Target: outer membrane beta-barrel domain protein from Bacteroidota.

Target sequence: MLTSISILKAQETATVEVKNPPVIVETVFGDKALGFQTNFQKKLTSAPKFGIFAVSDIIGTWDKDDTDGFMVQGNITYEFAQNLNLMGGFHMATGVDIRPAVGVIYSKGSPDYVIVFNPRYYIDDNGEMEAFLMGEYKPKLSENWRFYSKIQAMYAALTNEGNPHTRSYLRLRAGVNYNEISFGLASNFEYFGSPKFNQNNFGLFVSTALF

Starting minibinder: GDDDDDDDEEKKKKKKKRFEIAVEAQKLLLDIAALIDSSSSDKDNPPPRRADAAELKQEASQRFFSIIAFLKKKNPKHDGVFDFFVAFFKRLLA

All structures and binding outcomes below were predicted computationally, and none was measured.

## Round 1

With A22F and Q26L in the binder's first helix, predicted binding weakened. In the starting design, A22 lay against target F70, while Q26 touched target F36 and hydrogen-bonded to target S56. Leucine cannot make that bond, and phenylalanine may have crowded the space alanine occupied. The variant could not be placed reliably, and the starting design remained the parent.

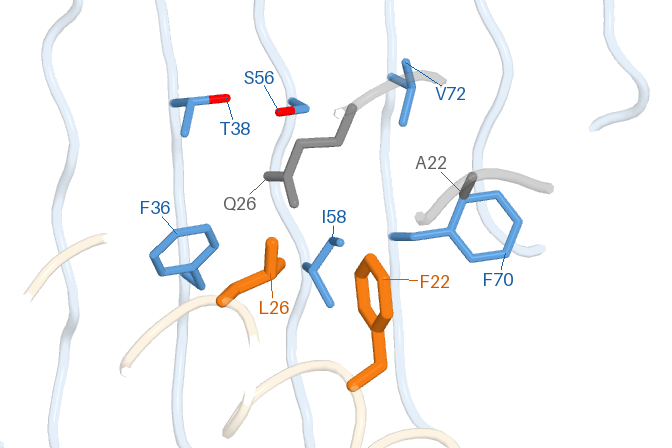
A22F and Q26L near target F36, S56 and F70, with old side chains gray, new ones orange and target residues blue, as in all close-ups. In every panel, a dashed line is a polar contact in that particular model; the text follows the consensus of the predictions, so the two can differ.

## Round 2

Benchmarked against the parent, the R18H, F19L, I32R and F88L variant ranked far lower for predicted binding. R18 had hydrogen-bonded to the backbone of target A93 and V96. F19 had rested on target I58, D68 and F70, and F88 on target I52 and I76. The leucines plausibly covered less of this surface, and R32 introduced charge where isoleucine had grazed target I52. No dependable complex emerged to separate these effects, and the parent was kept.

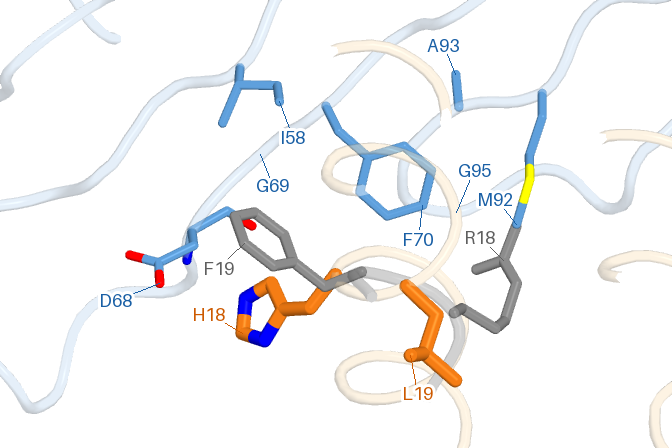
R18H and F19L near target I58, D68, F70 and M92.

## Round 3

The predicted outcome of R18I and D44E was no real change in binding. Isoleucine preserved the first helix's contact with target F70 but gave up arginine's backbone hydrogen bonds and its contact with target M92. In a binder loop, E44 lost a marginal contact with target K19. The arginine's hydrogen bonds therefore appeared dispensable in this setting. Neither replacement was carried forward.

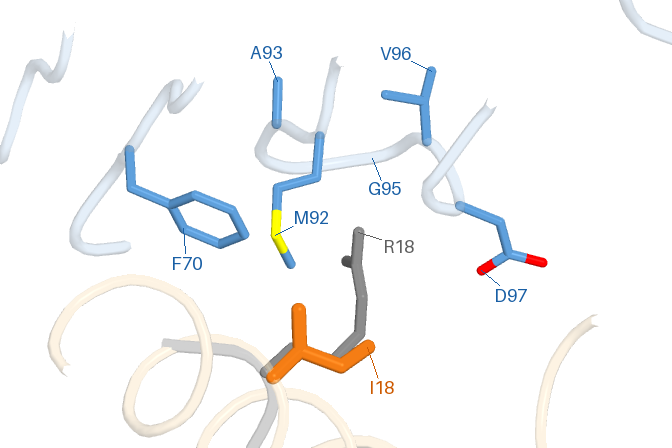
R18I near target F70, M92, A93 and V96.

## Round 4

In the A22R, D44N and K74M variant, modelled recognition of the target was far poorer than in the parent, which was retained. The binding arrangement was uncertain. D44 had only brushed target K19, and K74 target D97 and I98, whereas A22 sat directly against target F70. As in round 1, a large side chain at position 22 may not have fitted, although neither round tested that alone.

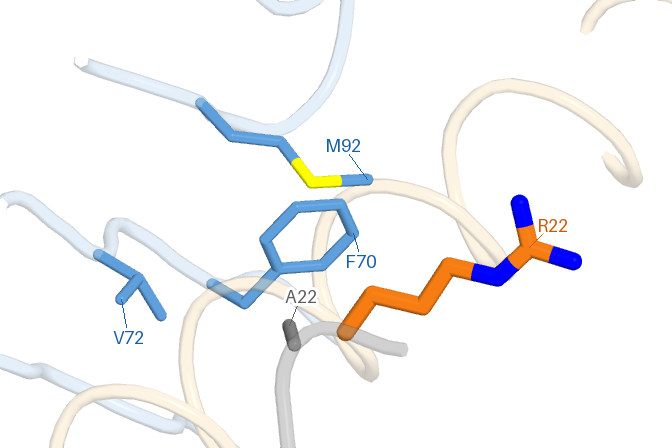
A22R near target F70, V72 and M92.

## Round 5

With F19L, A25L and A33M, all in the first helix, computed binding weakened sharply. A25 had lightly touched target V72, and A33 had nestled against target F40 and K42. Enlarging both alanines could have held the helix away from the target's strands, while F19L again removed an aromatic ring beside target F70. The model gave no trustworthy geometry to check this, and the parent stood.

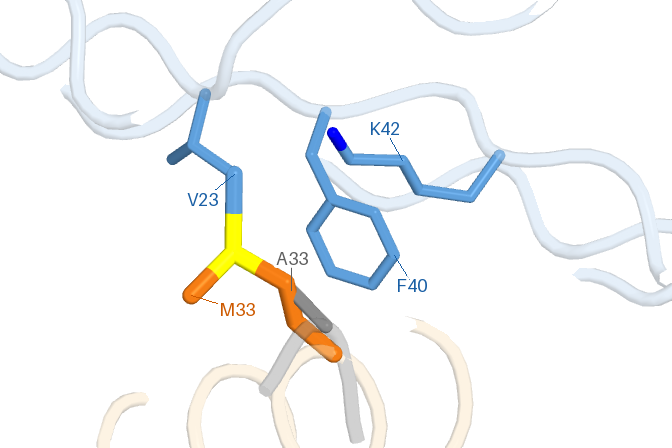
A33M near target V23, F40 and K42.

## Round 6

The Q26K and K74L variant ranked far below the parent for predicted binding. Lysine replaced the glutamine bonded to target S56 with a positive group that cannot accept hydrogen bonds. In the second helix, leucine removed a positive charge near target D97. Either could have contributed, but the variant's position on the target was unresolved. It was discarded.

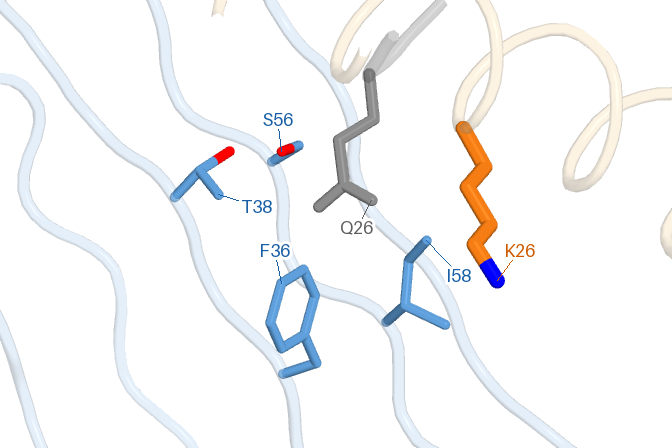
Q26K near target F36, T38 and S56.

## Round 7

For F19D, H78N, F84M and F85G, the predicted result was a large loss of binding, and the parent was unchanged. In the third helix, H78 had contacted target P100, F84 target I76, and F85 target I76, G89 and F90. Glycine removed a whole side chain and tends to destabilize helices, while D19 introduced a negative charge where phenylalanine had met target D68. No reliable complex was obtained, so both remained only plausible causes.

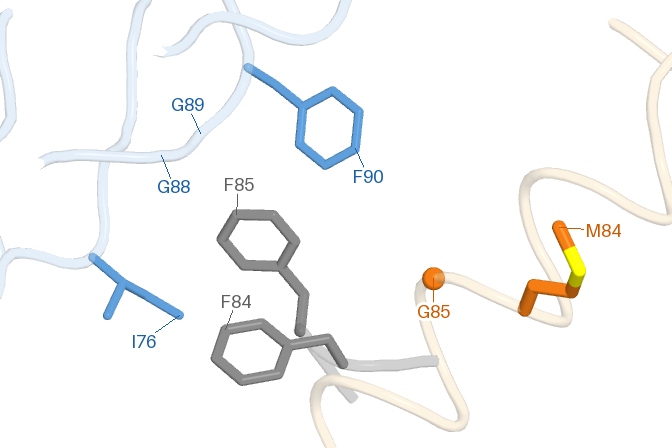
F85G and F84M near target I76, G89 and F90.

## Round 8

With L30F and F84P, modelled recognition was about equal to that of the parent. F30 kept leucine's contact with target T38 and extended to target V23 and V25, while binder A33 and A34 gained target F211. Proline, however, only grazed target I76, and the contacts of binder F19 with target F70 and binder H78 with target P100 disappeared. Gains and losses may have cancelled. The parent was kept.

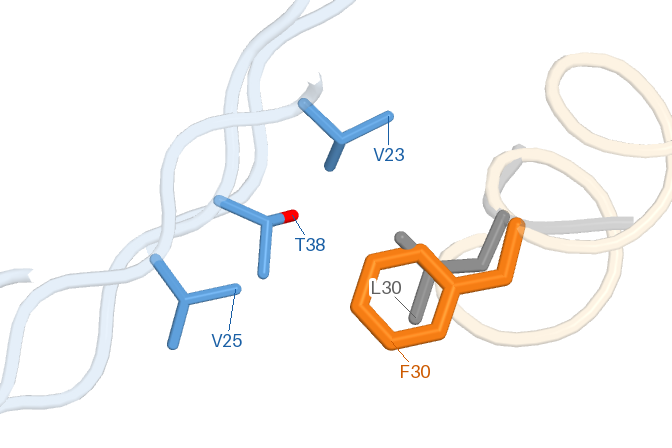
L30F near target V23, V25 and T38.

## Round 9

With Q26T and L29V, predicted binding weakened. L29 had reached target F40 and A54, one helical turn from the bond between binder Q26 and target S56. Both new side chains are shorter and beta-branched, so they may have fallen short of the strands or suited the helix less well. Their contacts could not be established, and neither was adopted.

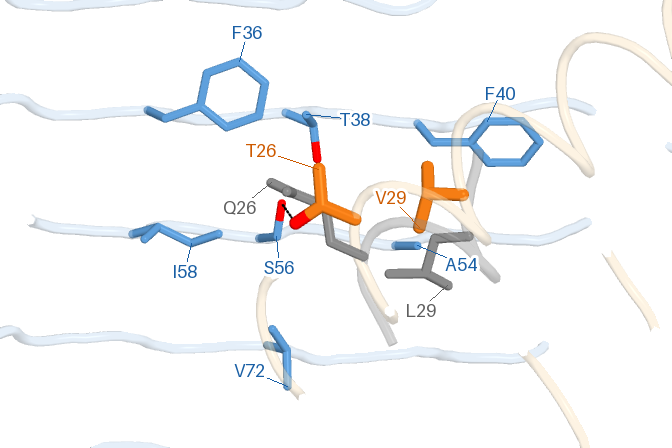
Q26T and L29V near target F40, A54 and S56.

## Round 10

Benchmarked against the parent, the K15R, R63H, F70Y and F82I variant ranked higher for predicted binding. Binder F70, in the second helix, had made no persistent contact, but the hydroxyl-bearing Y70 hydrogen-bonded to target D97. R15, H63 and I82 had no lasting target partners. Elsewhere, binder R18 gained a bond to the backbone of target T94, and binder A22 met target M92, although binder F85 lost target I76. The tyrosine was the likeliest contributor, but was not isolated. This variant became the parent.

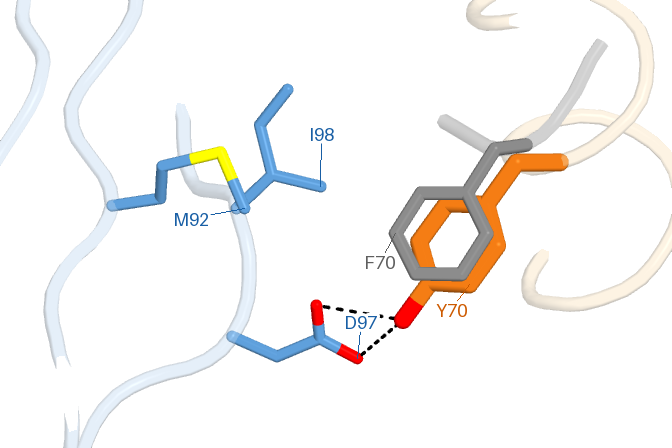
Binder F70Y near target M92, D97 and I98.

## Round 11

The computed outcome of D37F and D42K was a large loss of binding. D37, in the first helix, had formed a salt bridge with target K42, which phenylalanine cannot maintain. Binder position 42 lay in a loop without a stable target contact. The missing ion pair was thus the more direct explanation, though the charge reversal could also have mattered. The variant found no well-defined placement and was rejected.

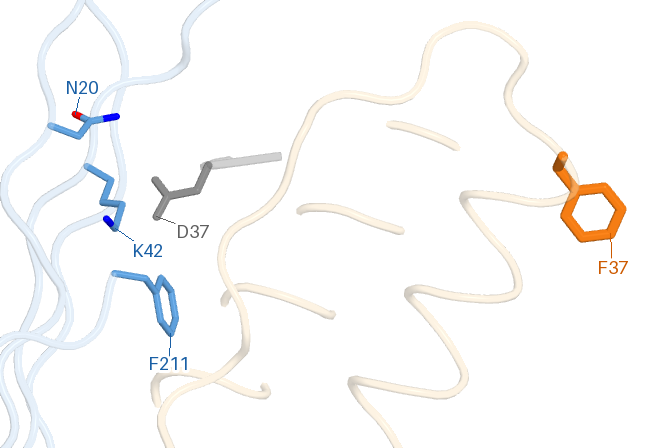
D37F near target N20, K42 and F211.

## Round 12

In the D42E and Y70K variant, predicted recognition was far poorer than in the parent. D42E was a conservative loop change, whereas Y70K removed the ring and hydroxyl beside target D97. Lysine could in principle pair with that aspartate, but no credible complex resulted, suggesting that charge complementarity could not substitute for the aromatic side chain. The parent kept Y70.

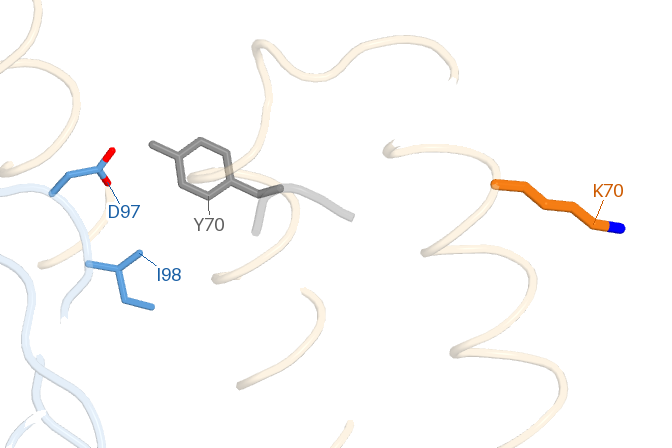
Y70K near target D97 and I98.

## Round 13

With G1L, R18E and I21E, modelled binding fell steeply, and the parent was retained. G1 had no regular target contact. R18 had lain along target F70, V96 and D97, and I21 against target M92. Since isoleucine had been tolerated at position 18, the trouble more probably came from introducing acids near target D97 and a nonpolar patch than from losing arginine. The uncertain structure left this unconfirmed.

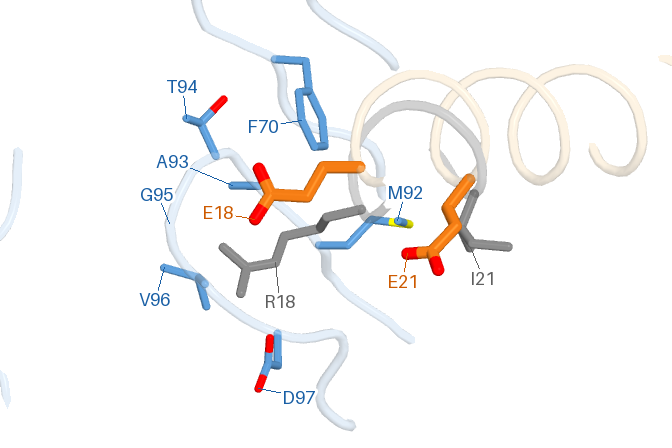
R18E and I21E near target F70, M92 and D97.

## Round 14

The H78Y and V81I variant ranked far above the parent for predicted binding. Neither third-helix position had held a consistent contact in the parent. Y78 now lay against target P100 and hydrogen-bonded to the backbone of target I123, while I81 reached target F90 and P100. Binder Q26 also gained a bond to target T38, and binder K77 a salt bridge with target D125. The larger side chains apparently filled a gap around the proline, though their separate contributions were unknown. Both entered the new parent.

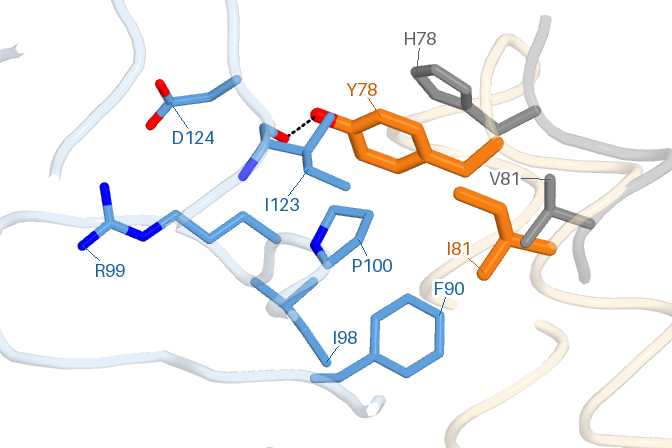
H78Y and V81I near target F90, P100 and I123.

## Round 15

The predicted outcome of K12R, S39R and R50V was essentially unchanged binding. R12 only skimmed target D66, with which lysine had formed a salt bridge, and V50 lost arginine's contact with target F211. In exchange, R39 made a backbone hydrogen bond with target T45, which serine had scarcely touched, and binder I32 settled against target I52. These exchanges seemed to balance, and the parent stayed.

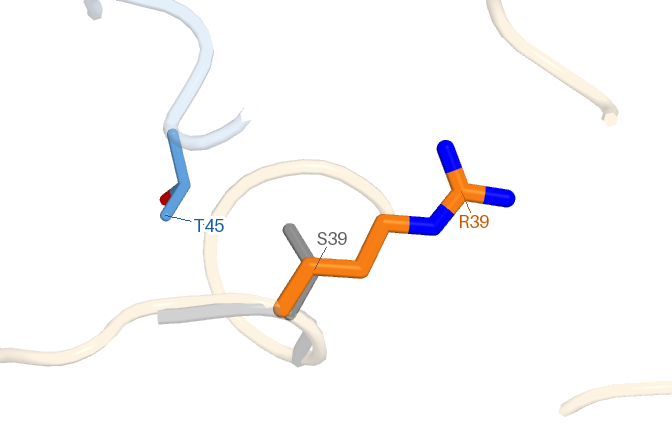
S39R near target T45.

## Round 16

In the Q26E, L71M and R91Y variant, predicted recognition improved over the parent. Glutamate, similar in length to glutamine and a good acceptor, kept the hydrogen bonds to target T38 and S56. M71 retained target I98 and traded target F90 for P100. In the third helix, where R91 had lacked a lasting partner, Y91 lay against target L44 and A47 and hydrogen-bonded to target S46. That added patch may explain the gain, which came despite binder Y78 losing its bond to target I123. All three replacements were kept.

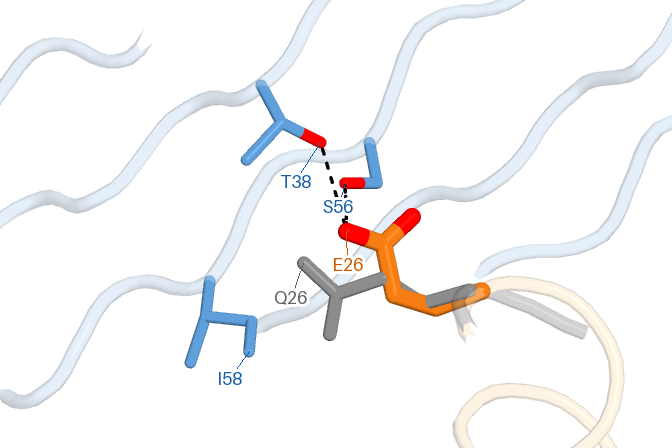
Q26E near target T38, S56 and I58.

## Final design

The best design came from round 16 and ranked far above the start for predicted binding, with a confidently modelled interface. It carried K15R, Q26E, R63H, F70Y, L71M, H78Y, V81I, F82I and R91Y.

Final sequence: GDDDDDDDEEKKKKRKKRFEIAVEAEKLLLDIAALIDSSSSDKDNPPPRRADAAELKQEASQHFFSIIAYMKKKNPKYDGIIDFFVAFFKYLLA

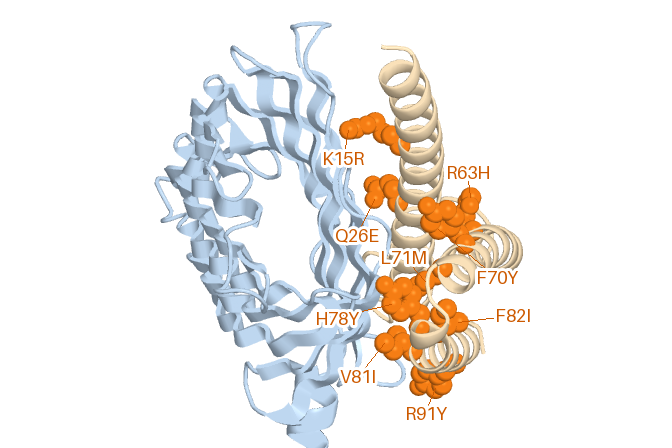
The final complex, with the target pale blue, the binder pale orange and side chains differing from the start as orange spheres.

## What the predictions favored

The predictions favored a first helix fitted closely to the target's strands. It presented small alanines at 22, 25 and 33, and larger nonpolar residues at F19 (target F70), I21 (target M92), L29 (target F40 and A54) and I36 (target L44 and I52). Polar anchors were glutamate or glutamine at 26, bonding to target T38 and S56, and aspartate at 37, pairing with target K42.

On the other helices, the favored designs used tyrosines combining surface contact with hydrogen-bonding capacity: Y70 at target D97, Y78 at target P100 and Y91 at target L44 to A47. Nonpolar M71 and I81 covered target P100, F85 and F88 lay on the strands, and binder R18 and K74 complemented target D97.

Disfavored variants enlarged the close-fitting alanines, put acids at 18, 19 or 21, shrank F19, L29, F85 or F88, placed leucine, lysine or threonine at 26, or removed D37 or Y70. Because every round combined replacements, these preferences remained inferences about individual positions.